Mutating a nanobody against Vgr related protein

The target is Vgr related protein from Synechococcales.

Target sequence: MEMIPYLSPASQEVLTIVSSRVRILENGPACNQYDIFGFFSAPRRELTICSSRILSFGQPERDFNETLLHESVHVAQACRSQFRSLWAFGIKRSAMPLSAAKAADLKKVLAFDSQLAQIDREAFYMENKPELVRFVVRKYCF

Starting nanobody, numbered sequentially along its chain: EVQLVESGGGLVQAGGSLRLSCVASGILTDENFLAWYRQPPGNERDWVATIFDDETDYADSVKGRFTVSRDNAKNTLYLQMNSLEPEDTATYYCWDIFRDIWGQGTLVTVSS

Predicted complex (target, then binder):
Amino acid sequence: MEMIPYLSPASQEVLTIVSSRVRILENGPACNQYDIFGFFSAPRRELTICSSRILSFGQPERDFNETLLHESVHVAQACRSQFRSLWAFGIKRSAMPLSAAKAADLKKVLAFDSQLAQIDREAFYMENKPELVRFVVRKYCF
Amino acid sequence: EVQLVESGGGLVQAGGSLRLSCVASGILTDENFLAWYRQPPGNERDWVATIFDDETDYADSVKGRFTVSRDNAKNTLYLQMNSLEPEDTATYYCWDIFRDIWGQGTLVTVSS
Repeated sequence: MEMIPYLSPASQEVLTIVSSRVRILENGPACNQYDIFGFFSAPRRELTICSSRILSFGQPERDFNETLLHESVHVAQACRSQFRSLWAFGIKRSAMPLSAAKAADLKKVLAFDSQLAQIDREAFYMENKPELVRFVVRKYCF
Repeated sequence: EVQLVESGGGLVQAGGSLRLSCVASGILTDENFLAWYRQPPGNERDWVATIFDDETDYADSVKGRFTVSRDNAKNTLYLQMNSLEPEDTATYYCWDIFRDIWGQGTLVTVSS
């Protein structure tokens, strides 16, 4: 996988535990059709990292780690429903402050689908907190 | 079942310091996701600080003045408050986020 040299040890641990529940894919048609670095499909149980886009347009050390951790939060949310949908953990919005950059990224998601507000706020909040991501994956998927 | 009890509140002069404690009746670990909130008189609860493992976050209004910490051996969450201002006057609550358990609160009054 092209992402592995850029992952921190903590992110590699998350990748290991998440890969036991979902398929990990790099690139694919959706990466070419949308302006995204990654996505997760609960019905397909597939976590996709758009590695070519990150290498071409991103900052690999930051974006591989944040994208993997972000989508791994969605895996934990899907595990809550046995992969039927994404169930938010329900953390109070006020306890999940976002940097200006992450708030802007959330705003782009909400312009696409405003009903993802809680689900994606949780993922943006946790995407730079690998220990918390590991915890929610272990709590809900195992 | 875990219960949370805050203590350490009181009257303090502006510029002073105070350390709040939140003692859990159960075992605290690095995997407890804990927060401090405060409720100024006549207002809603405002977020102050959050801690998970060694990762902390602070509200802009308290950054550089307040420090959240945890002592798992004592089952205690702390909030060290320095350079206190009258605007810091509130009832302070601790919260275990994933268990959704709140303490009863401890009153801090900062006088000018």

All structures and binding outcomes here are computed predictions, not laboratory measurements.

Round 1. Q: Consider F52W+D53N in the binder's CDR2. Does it raise, lower or preserve binding?
A: It sharply lowers predicted binding. In the starting baseline, Phe52 rests against target Glu131, Leu132 and Phe135, while Asp53 sits near the like-charged Glu131. The variant has no reliable pose. Tryptophan may be too bulky here, but neither mutation is tested alone.

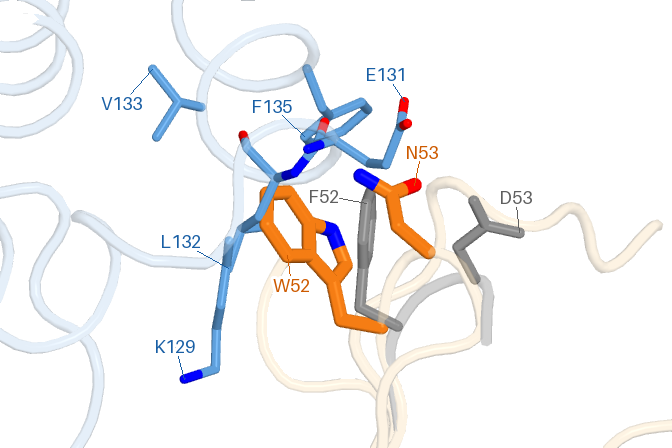
F52W+D53N overlaid on the baseline pose near target Glu131, Leu132 and Phe135, with old side chains gray, new ones orange and target residues blue. Dashes in these pictures mark polar contacts in a single prediction; the discussion ignores those that don't recur across predictions.

Round 2. Q: How does F33V+E55W+W95E compare with the baseline in affinity?
A: It is predicted to fall short, and its placement is uncertain. Baseline Phe33 in CDR1 contacts target Ile91, Tyr125 and Leu132, while Glu55 and Trp95 meet target Lys129 and Lys92, respectively. Removing two contacting aromatic side chains may cost too much packing.

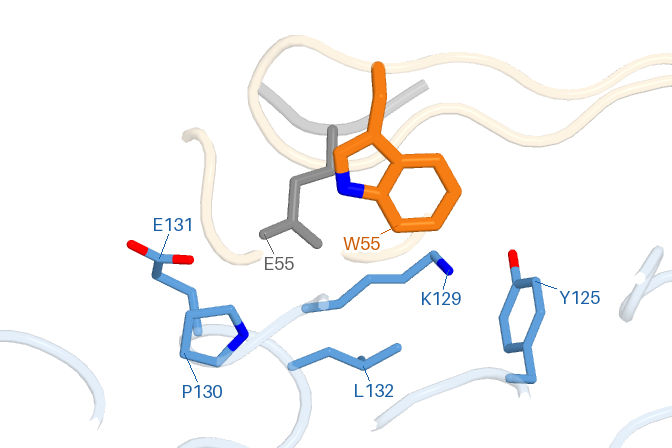
E55W near target Lys129, Pro130 and Glu131.

Round 3. Q: Would D53F+D57E bind less well than the baseline?
A: No, it is predicted to bind better and becomes the baseline. Phe53 makes no steady contact but removes a negative charge beside target Glu131. Glu57 keeps the hydrogen bond to target Tyr125 and the salt bridge to Lys129, and packs against Tyr125 instead of Pro97. Binder Phe98 also gains contact with target Leu132. Either mutation could be responsible.

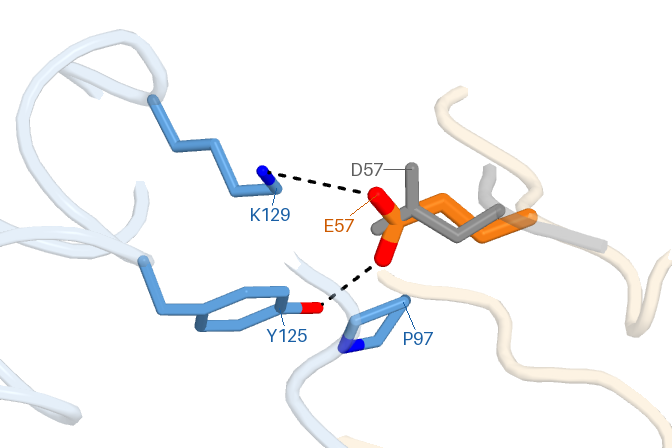
D57E beside target Pro97, Tyr125 and Lys129.

Round 4. Q: If we introduce F33G+I97V, should we expect the binder to improve?
A: No, expect a steep decline, with no dependable pose. Baseline Phe33 covers target Tyr125 and Leu132, and Ile97 in CDR3 meets target Ile91. Shrinking both probably strips away hydrophobic contact.

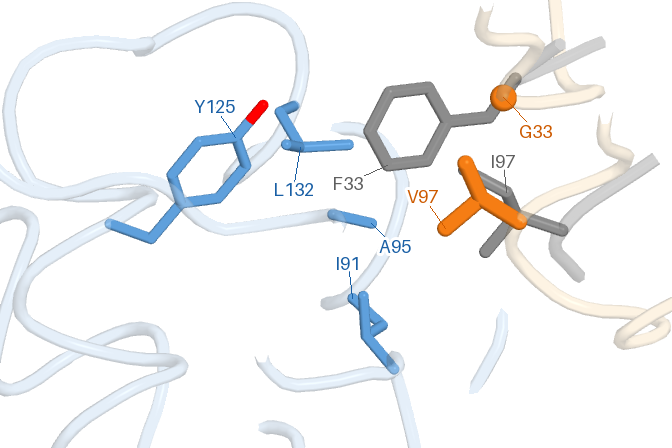
F33G+I97V near target Ile91, Tyr125 and Leu132.

Round 5. Q: Does E55Y improve binding, or is it a liability?
A: It improves predicted binding and is kept. Glu55 only grazes target Lys129, whereas Tyr55 packs against Lys129 and Glu131 and hydrogen-bonds to the latter. A neutral ring with a hydroxyl seems to suit this charged patch better than another acid.

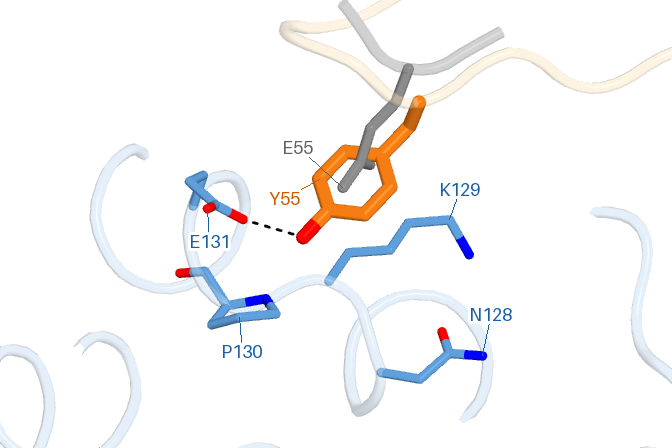
E55Y beside target Lys129 and Glu131.

Round 6. Q: True or false: with Y55L+E57P, the binder no longer binds as well as the baseline.
A: True, modelled binding is far weaker, and no clear pose emerges. Leucine cannot supply Tyr55's hydrogen bond to target Glu131. Proline cannot reproduce Glu57's polar links to target Tyr125 and Lys129, and may also distort CDR2.

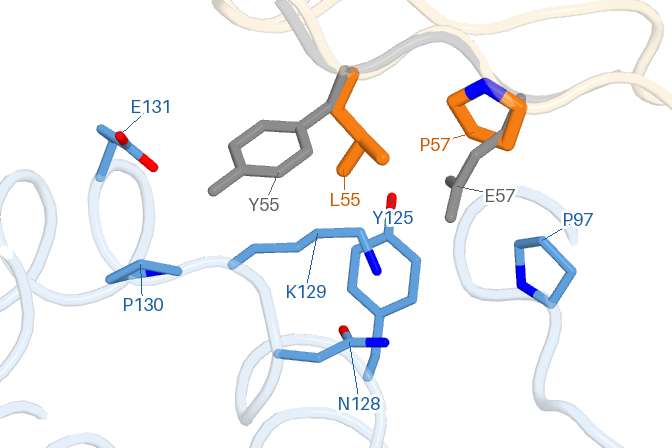
Y55L+E57P overlaid on the baseline pose near target Tyr125, Lys129 and Glu131.

Round 7. Q: Consider N32T+F33M in CDR1. Does it raise, lower or preserve binding?
A: It raises predicted binding, and both mutations carry forward. Binder position 32 has no steady target contact before or after, and Met33 touches target Tyr125 and Leu132 just as Phe33 does. The contacts do not explain the gain.

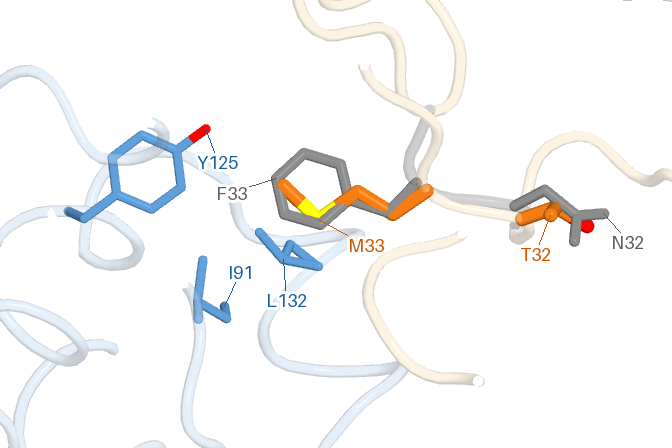
N32T+F33M near target Ile91, Tyr125 and Leu132.

Round 8. Q: How does F53S+D54S+T56I compare with the baseline?
A: It outperforms the baseline in the prediction and replaces it. Phe53, by now resting on target Glu131, gives way to a serine that hydrogen-bonds to that residue. Binder Tyr55 moves its hydrogen bond to the same glutamate's backbone. Positions 54 and 56 still make no steady contact, though their contribution cannot be excluded.

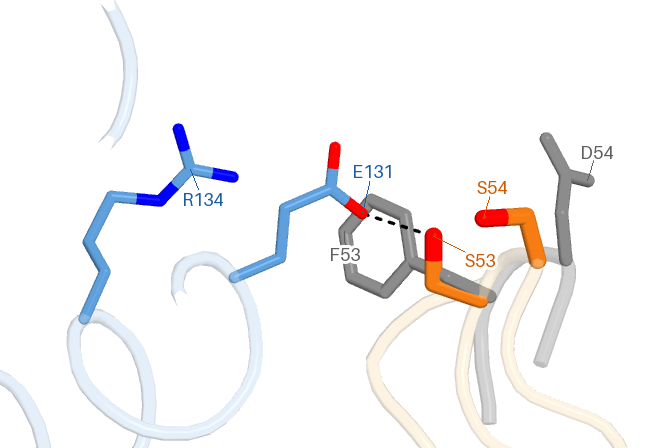
F53S+D54S near target Glu131 and Arg134.

Round 9. Q: Would Y55E+E57N+F98Y bind less well than the baseline?
A: Yes, it is predicted to bind far less well, with no settled pose. It reverses the Tyr55 gain and removes the charge that pairs with target Lys129. It also adds a hydroxyl to Phe98 in CDR3, which may suit its mostly hydrophobic site poorly: target Phe89, Ile91, Phe135, Val136 and Lys139.

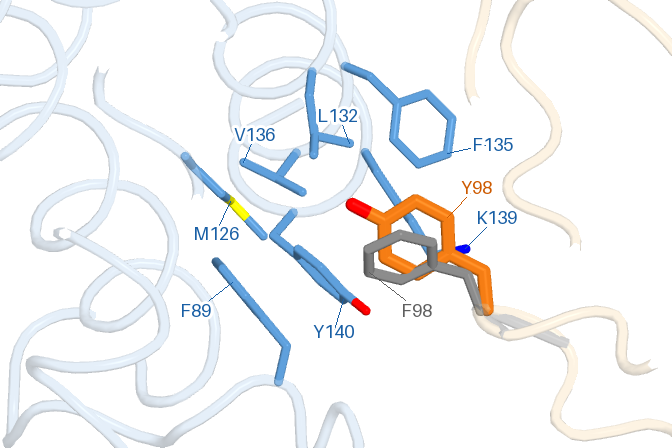
F98Y overlaid on the baseline pose near target Phe89, Phe135, Val136 and Lys139.

Round 10. Q: If we introduce Y55F+F98Q, should we expect improvement?
A: No, expect a large decline. Binder position 55 loses its hydroxyl beside target Glu131, and polar glutamine replaces the ring lying against target Phe89, Ile91 and Val136. Either loss could matter, and the variant cannot be placed reliably.

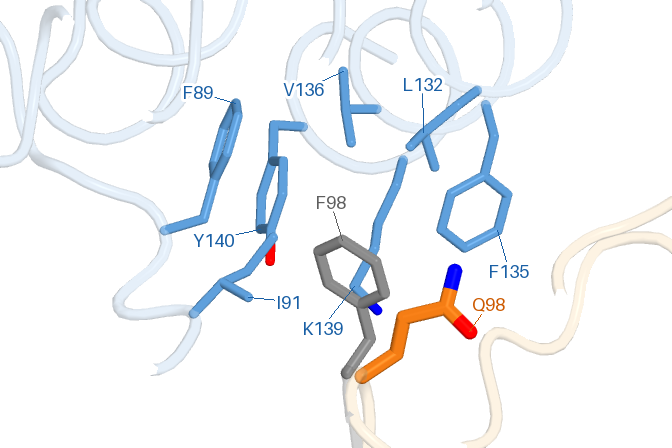
F98Q overlaid on the baseline pose near target Phe89, Ile91, Phe135 and Val136.

Round 11. Q: Does S53N improve binding, or is it a liability?
A: Neither; it is predicted to be about neutral, so Ser53 stays. Asn53 only brushes target Glu131, losing serine's hydrogen bond, but binder Tyr55 gains one to that glutamate, which may compensate.

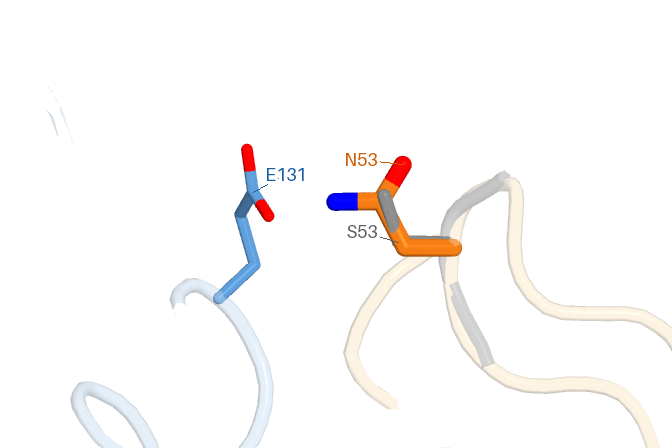
S53N beside target Glu131.

Round 12. Q: True or false: with T50G+Y55F, the binder no longer binds as well as the baseline.
A: True, computed binding is much weaker, and the pose shifts. Binder position 50 trades light contact with target Ala95 and Tyr125 for light contact with Phe135. Phe55 meets target Lys139 instead of Lys129 and Glu131. Binder Glu31, Ser53 and Phe98 lose their respective links to target Arg134, Glu131 and Phe89. The missing hydroxyl, a looser CDR2 or both may be responsible.

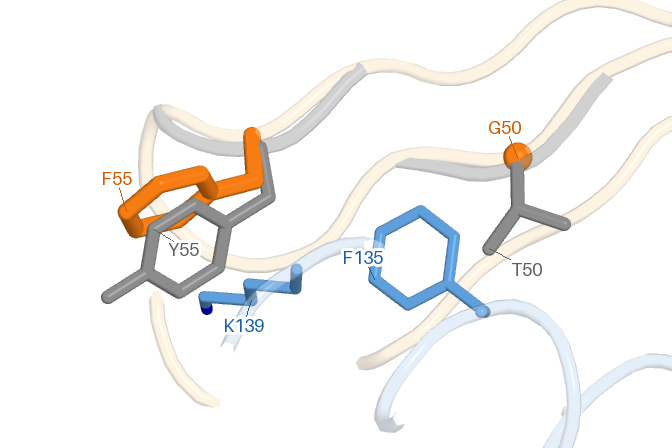
T50G+Y55F near target Phe135 and Lys139, with the old binder overlaid on the new pose.

Round 13. Q: Would S53D+Y55Q bind less well than the baseline?
A: Yes, predicted binding drops. Asp53 replaces a hydrogen bond to target Glu131 with likely repulsion. Gln55 loses tyrosine's contacts with that glutamate and scarcely reaches target Lys129. Binder Phe98 also loses contact with target Lys139.

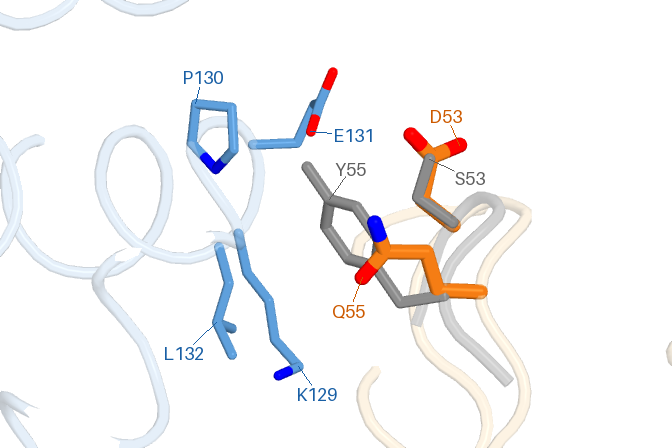
S53D+Y55Q near target Lys129 and Glu131.

Round 14. Q: If we introduce E31V+S53R, should we expect improvement?
A: No, expect a decline. Val31 in CDR1 still touches target Phe135 but loses the salt bridge to Arg134. Arg53 pairs with target Glu131 yet brings positive charge near that same Arg134. These costs apparently outweigh the new bridge and binder Tyr55's added contact with target Leu132.

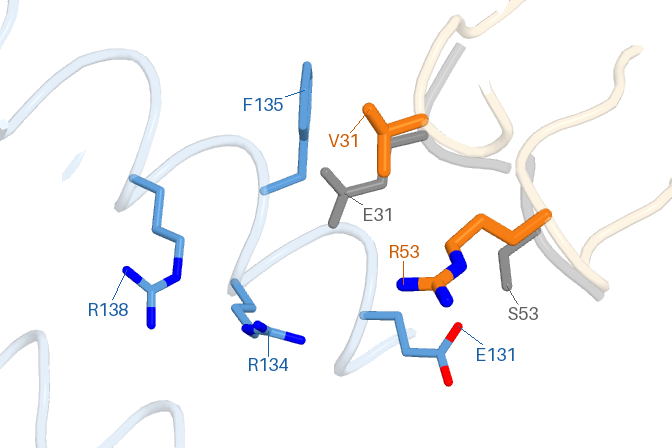
E31V+S53R near target Glu131, Arg134 and Phe135.

Round 15. Q: Does E31F+M33I+T50V improve binding, or is it a liability?
A: It is a severe predicted liability, leaving the pose unresolved. Phe31 cannot form a salt bridge with target Arg134, branched Ile33 may fit target Tyr125 and Leu132 less well, and Val50 lacks threonine's hydroxyl. Their effects cannot be separated.

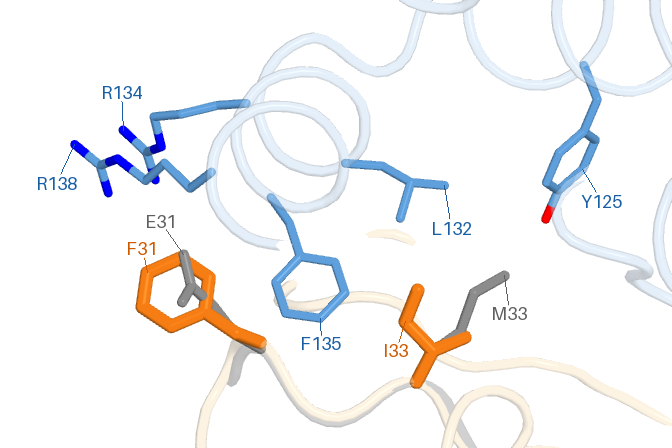
E31F+M33I overlaid on the baseline pose near target Tyr125, Leu132, Arg134 and Phe135.

Round 16. Q: True or false: with T50Y, the binder no longer binds as well as the baseline.
A: True, predicted binding falls sharply, with no trustworthy pose. Thr50 lightly touches target Ala95 and Tyr125, and there may be no room there for a large ring.

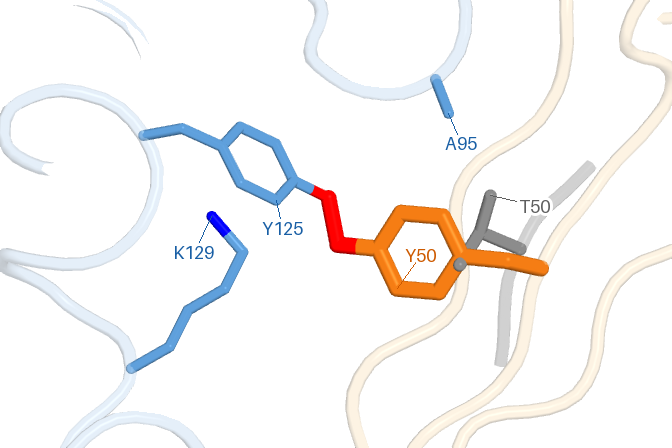
T50Y near target Ala95, Tyr125 and Lys129.

The best design comes from round 8 and is predicted to bind far better than the start. It carries N32T+F33M+D53S+D54S+E55Y+T56I+D57E.

Final sequence: EVQLVESGGGLVQAGGSLRLSCVASGILTDETMLAWYRQPPGNERDWVATIFSSYIEYADSVKGRFTVSRDNAKNTLYLQMNSLEPEDTATYYCWDIFRDIWGQGTLVTVSS

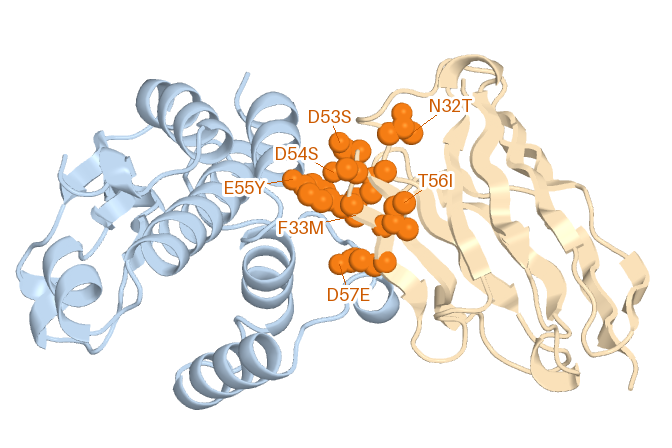
The final complex, with the target pale blue, the binder pale orange and side chains that differ from the start as orange spheres.

The predictions favor hydrophobic packing supported by matched polar contacts. Binder Met33 and Phe52 flank target Leu132, Ile97 meets target Ile91, and Phe98 lies against target Phe89, Ile91, Phe135 and Val136. Binder Tyr37, Trp47, Trp95 and Trp102 cover the target stretch from Lys92 to Pro97, though none is tested alone.

The clearest single gain is tyrosine at binder position 55, which offers target Glu131 both packing and a hydrogen bond. The favored designs also have a small, neutral hydrogen-bonding residue at 53 (serine or asparagine) and glutamates at 31 and 57 facing target Arg134 and Lys129.

The predictions disfavor a bulky ring at binder position 50. On the weaker evidence of combined mutations, they also argue against charge at 53, tryptophan at 52, small or branched residues at 33, more polar residues at 98, and losing the acid at 31 or 57.